Biochemist: The site on this TNase-like domain-containing protein is largely strand, with greasy side chains lying among polar ones. A binder has to cover them without leaving buried polar groups short of partners. How does our 63-residue minibinder cope?

The target is: MELVNFVLILATIVGVIDKDTIRVTNDEGQTAVVSLACINIPETVPKADRVAATARVKELLPSGTPIVIRTRGITDQKQKLPVGEIFVDNRSVNLRLVEEGQAVVDAVYLDDCDENKTQLLIAEANAKNKRLGLWKYLNPRNSKN

The starting binder is: MDPEARREAEEIVEEMKDSPKGYLVITVDQDKGLAYVFLARPDENGIQRIVKAVVMPKEAKNQ

Structural biologist: The structures and effects on binding I describe are all computed, judged from predicted interfaces rather than measured.

Biochemist: The first round makes the binder replacements K21L and Q30N. What happens?

Structural biologist: The start has no reliable placement, so the old contacts are unknown. The variant is expected to be a much stronger binder. Its loop residue L21 nestles among target I9, N26, Q30, T31 and A32, while binder N30 only grazes target E2 and V4. Burying leucine probably helps, though the two replacements are not separated. Both carry forward.

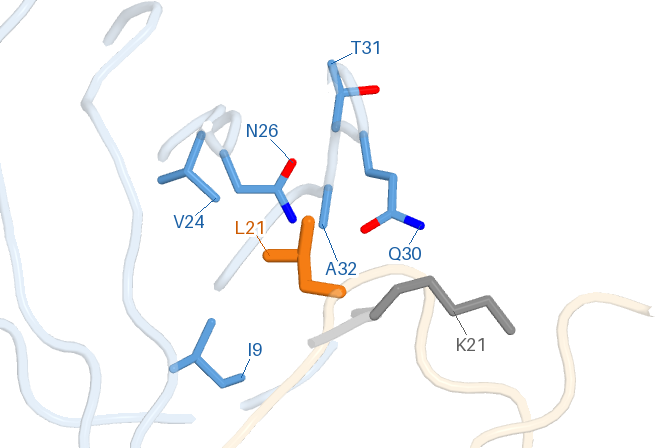
K21L near target I9, N26 and A32, with the old binder laid onto the new pose, the old side chain gray, the new orange and target residues blue. Throughout, dashed lines are the polar contacts of just the one model drawn; a bond that most other predictions lack is treated as absent in the text.

Biochemist: What about L21H with G22Q?

Structural biologist: L21 occupies that patch, and neighbouring G22 brushes target I9, N26 and Q30. The pair is predicted to weaken binding sharply, leaving no dependable pose. Histidine may be too polar, or the loop may need glycine's flexibility.

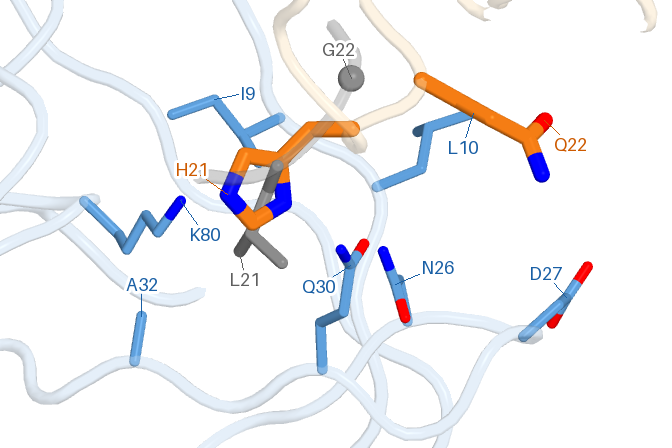
L21H and G22Q beside target I9, N26, Q30 and A32.

Biochemist: And M16R, L24M and I26K together?

Structural biologist: M16, in the binder's first helix, rests on target V7. In its first strand, L24 and I26 form backbone hydrogen bonds with target L8 and F6 respectively, and I26 lies against both. A far weaker binder is expected, with no settled placement. Putting positive charges against hydrophobic side chains is a plausible cause.

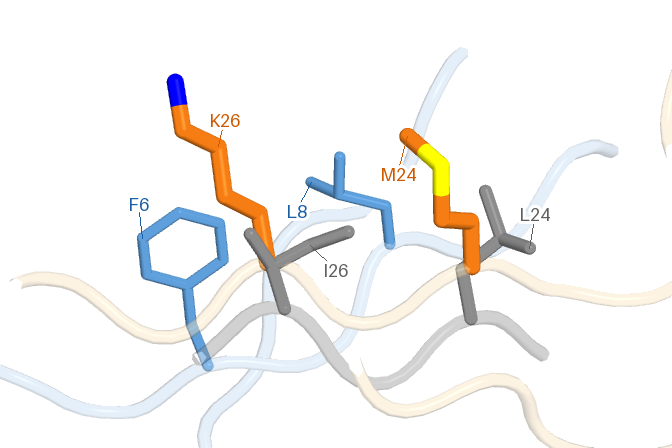
I26K and L24M beside target F6 and L8.

Biochemist: How do L21Y and N30Y fare?

Structural biologist: L21 covers the patch around target I9 and A32, and N30 skims target E2 and V4. Binding is predicted to weaken greatly, and no clear pose emerges. Tyrosine may be too bulky for leucine's place, but either replacement could be responsible.

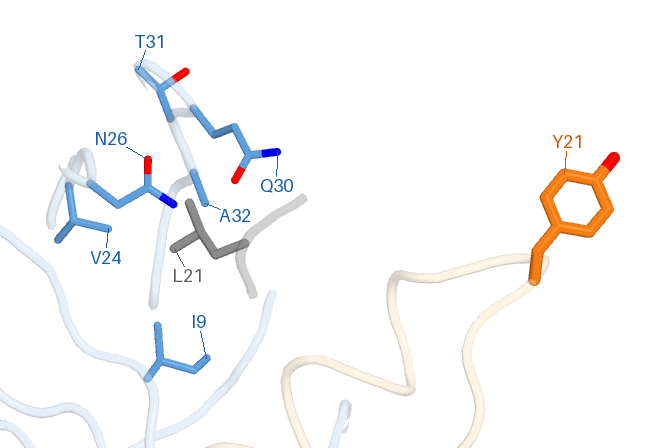
L21Y laid onto the earlier pose, near target I9, N26 and A32.

Biochemist: What does D29T do alone?

Structural biologist: D29 ends the binder's first strand, against target L3. This replacement is predicted to weaken binding severely, and the placement becomes uncertain. Aspartate's charge or shape may support the strand's end; its contact alone does not explain so large an effect.

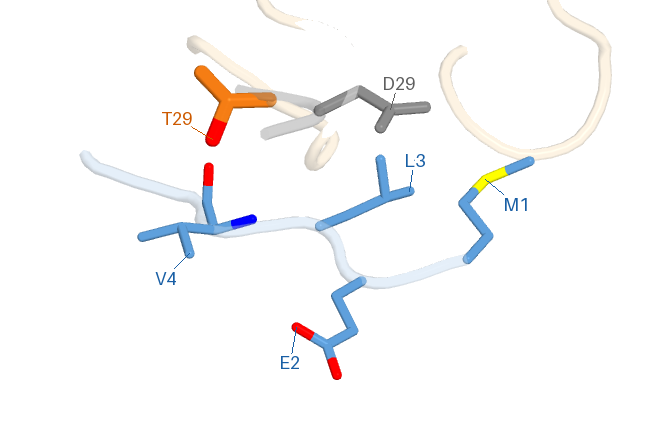
D29T laid onto the earlier pose, near target M1, E2, L3 and V4.

Biochemist: And P20L, in the binder's loop?

Structural biologist: P20 leans on target A32. The variant is expected to be a weaker binder than the best design so far. L20 makes a backbone hydrogen bond to target Q30, but the A32 contact goes and binder L21 loses target T31. Proline's rigidity probably helps position the loop.

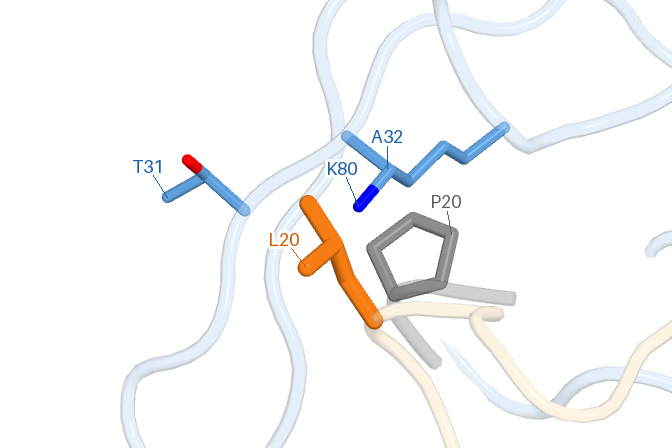
P20L near target T31, A32 and K80.

Biochemist: What comes of L21M with G22N?

Structural biologist: L21 again starts in its patch, with G22 lightly touching the same region. The prediction is a weaker binder. M21 keeps target I9, N26 and A32, but trades Q30 and T31 for T25. N22 pairs its backbone with target L10, binder P20 moves from target A32 to N26 and Q30, and binder Y23 reaches target I9. The rearranged loop apparently fits less well despite its new hydrogen bonds.

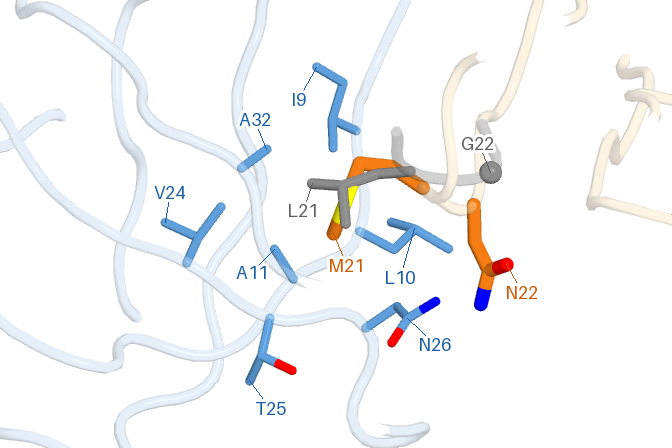
L21M and G22N near target I9, L10, T25, N26 and A32.

Biochemist: And L21Q by itself?

Structural biologist: Leucine touches target I9 and A32 along with the polar N26, Q30 and T31. Glutamine is predicted to weaken binding drastically, with no trustworthy pose. This isolates position 21: the side chains are similar in size, so the patch seems to want a nonpolar occupant despite its polar members.

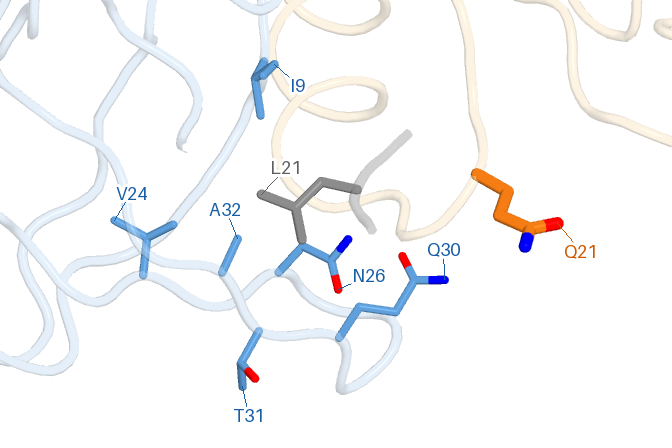
L21Q laid onto the earlier pose, among target I9, N26, Q30, T31 and A32.

Biochemist: The next round combines E4G, L24M and V25F. What follows?

Structural biologist: Helical E4 contacts target M1 and L3, L24 pairs with target L8, and V25 just reaches target F6 and V7. This is expected to be a much weaker binder. M24 keeps its pairing and adds packing on target L8 and L10, and F25 meets target V7, but G4 has no lasting contact. Among other shifts, the hydrogen bonds from binder I26 to target F6 and binder E8 to target N5 disappear. The added bulk may distort the strand pairing, and glycine may loosen the helix.

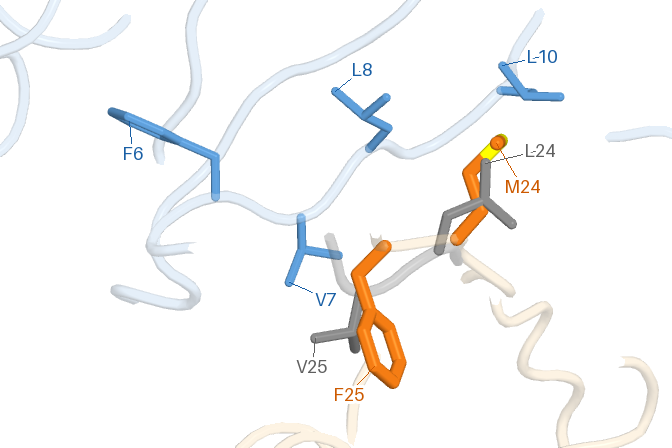
L24M and V25F beside target F6, V7, L8 and L10.

Biochemist: What about E8L?

Structural biologist: E8, on the binder's helix, touches target L3 and hydrogen-bonds to target N5. Predicted binding is essentially unchanged, so E8 stays. Leucine keeps the L3 contact without the hydrogen bond, suggesting that this bond gains little over bonding to water.

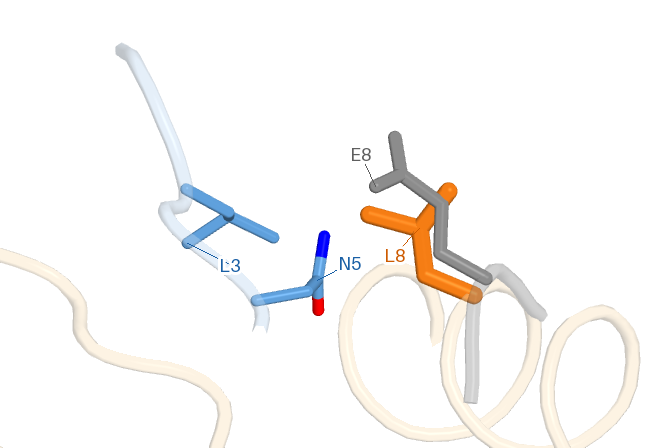
E8L beside target L3 and N5.

Biochemist: And E8D, L24Q and I26M?

Structural biologist: E8 has those same partners, while L24 and I26 pair with target L8 and F6. Together the replacements are predicted to weaken binding greatly, and the binder cannot be placed reliably. Losing a hydrophobic residue at 24 and a strand-favoring one at 26 could undermine the pairing, though the shorter D8 may contribute.

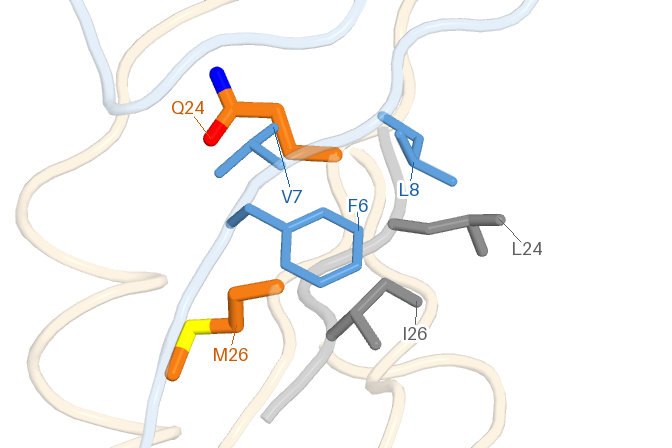
I26M and L24Q laid onto the earlier pose, beside target F6, V7 and L8.

Biochemist: What does V25F do on its own?

Structural biologist: V25 makes only glancing contact with target F6 and V7. The variant is expected to be a far weaker binder. F25 presses on target N5 and V7, and binder D29 gains target M1, so the contacts do not explain the drop. Perhaps the ring crowds a place suited to valine.

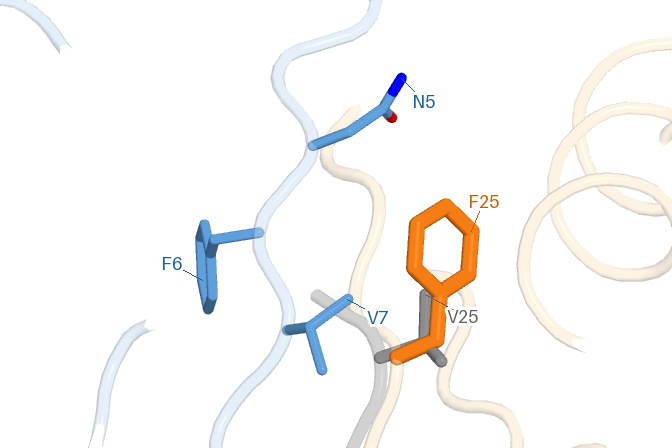
V25F beside target N5, F6 and V7.

Biochemist: How about D2W with V28Y?

Structural biologist: D2, in a binder loop, brushes target M1, and V28 shares backbone hydrogen bonding with target V4. Much weaker binding is predicted, without a credible pose. Tyrosine might disrupt this end of the paired strands, but the tryptophan cannot be excluded.

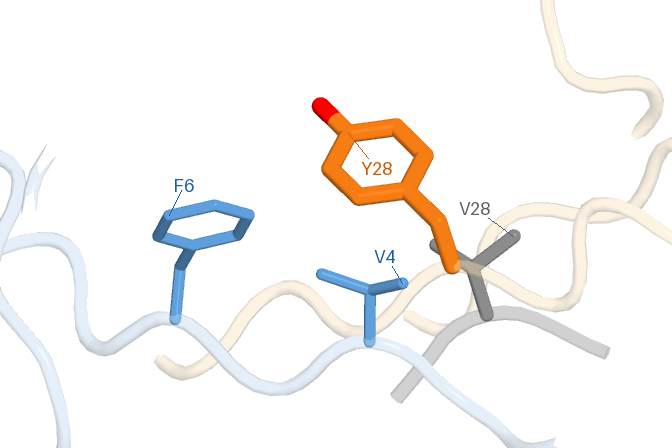
V28Y beside target V4 and F6.

Biochemist: And I26V, T27I and L39E?

Structural biologist: I26 lies on target F6 and L8, and T27 touches target L3 and hydrogen-bonds to N5. L39, in the binder's second strand, has no consistent target contact. The combination is predicted to strengthen binding, and all three carry forward. V26 preserves the packing and backbone pairing, I27 keeps L3 without the hydrogen bond, and E39 remains off the interface. Isoleucine may suit the greasy L3 better than threonine does, but no replacement is isolated.

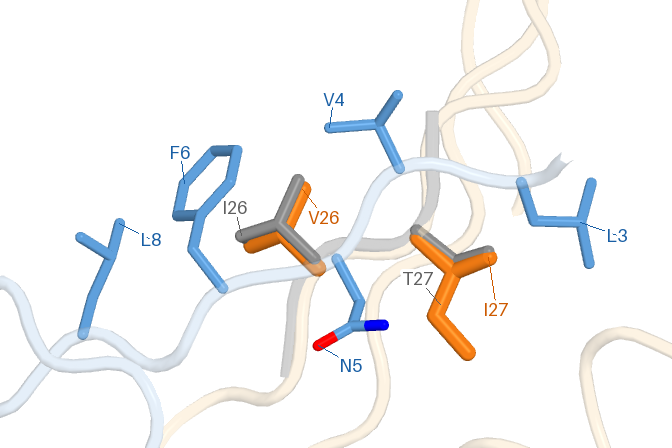
I26V and T27I beside target L3, N5, F6 and L8.

Biochemist: What happens with S19F?

Structural biologist: S19 sits in the binder's loop with no regular partner on the target. The variant is expected to be a stronger binder and becomes the best design so far. F19 reaches target I9, A32, V34 and P82, probably shielding a hydrophobic surface that serine leaves open. Binder E8 loses its hydrogen bond to target N5, which again appears dispensable.

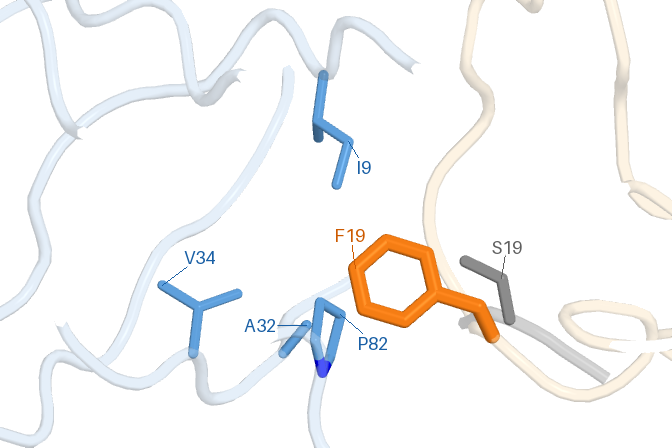
S19F among target I9, A32, V34 and P82.

Biochemist: And L21S with V26F?

Structural biologist: L21 holds its patch around target I9, and V26 rests on target F6 and L8. These replacements are predicted to weaken binding substantially. S21 retains only target N26, and binder F19 loses target V34, while F26 keeps valine's contacts. That points toward the small polar serine, without clearing the phenylalanine.

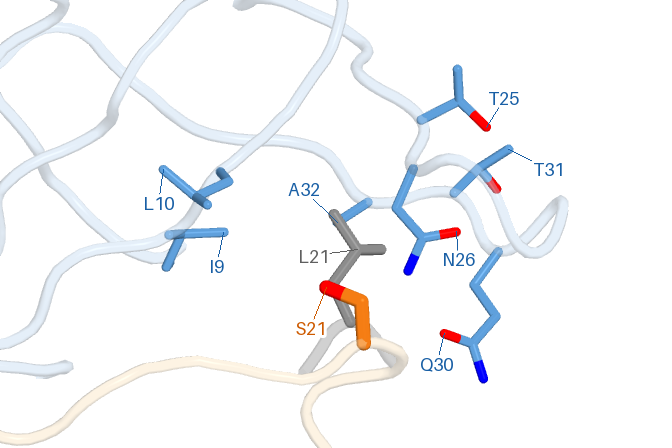
L21S near target I9, N26, Q30, T31 and A32.

Biochemist: What about V26I?

Structural biologist: V26 pairs with the backbone of target F6 and lies against F6 and L8. Binding is expected to stay about level, so valine remains. Isoleucine makes the same contacts, which suggests that the earlier three-part gain owes more to T27I or L39E.

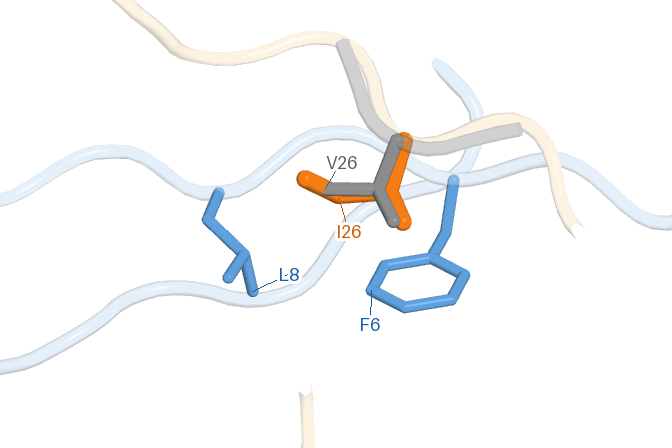
V26I beside target F6 and L8.

Biochemist: Which design comes out best overall?

Structural biologist: The one carrying S19F, K21L, I26V, T27I, Q30N and L39E. It has a confidently modelled interface and is expected to be a far stronger binder than the start.

Its sequence is: MDPEARREAEEIVEEMKDFPLGYLVVIVDNDKGLAYVFEARPDENGIQRIVKAVVMPKEAKNQ

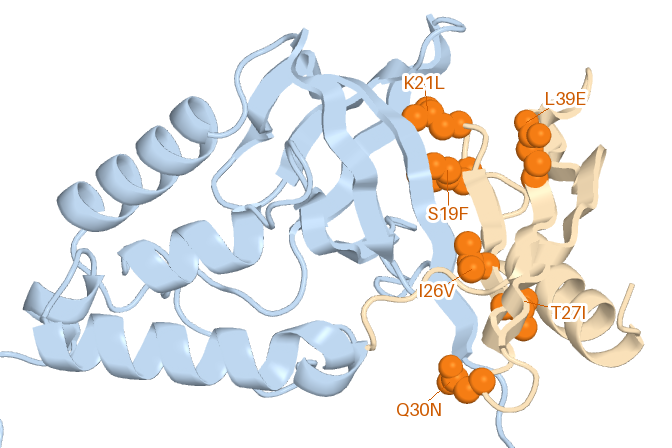
The whole final complex, with the target pale blue, the binder pale orange and side chains that differ from the start as orange spheres.

Biochemist: So what does this target want from a binder?

Structural biologist: The predictions favor a strand whose positions 24, 26 and 28 pair with the backbone of target L8, F6 and V4. Compact, branched side chains suit it: valine at 25, valine or isoleucine at 26, and possibly isoleucine at 27. Around it, binder M16 covers target V7, G73 and I74, binder D29 meets target L3, and binder R41 forms a salt bridge with target E28, though that bridge is never varied.

They also favor a loop covering the patch around target I9 and A32, with phenylalanine at 19, proline at 20 and leucine at 21. They disfavor polar residues at 21, leucine at 20, phenylalanine at 25 and threonine at 29. Less certainly, since those replacements come in groups, they argue against replacing G22 or putting charges at 16 and 26.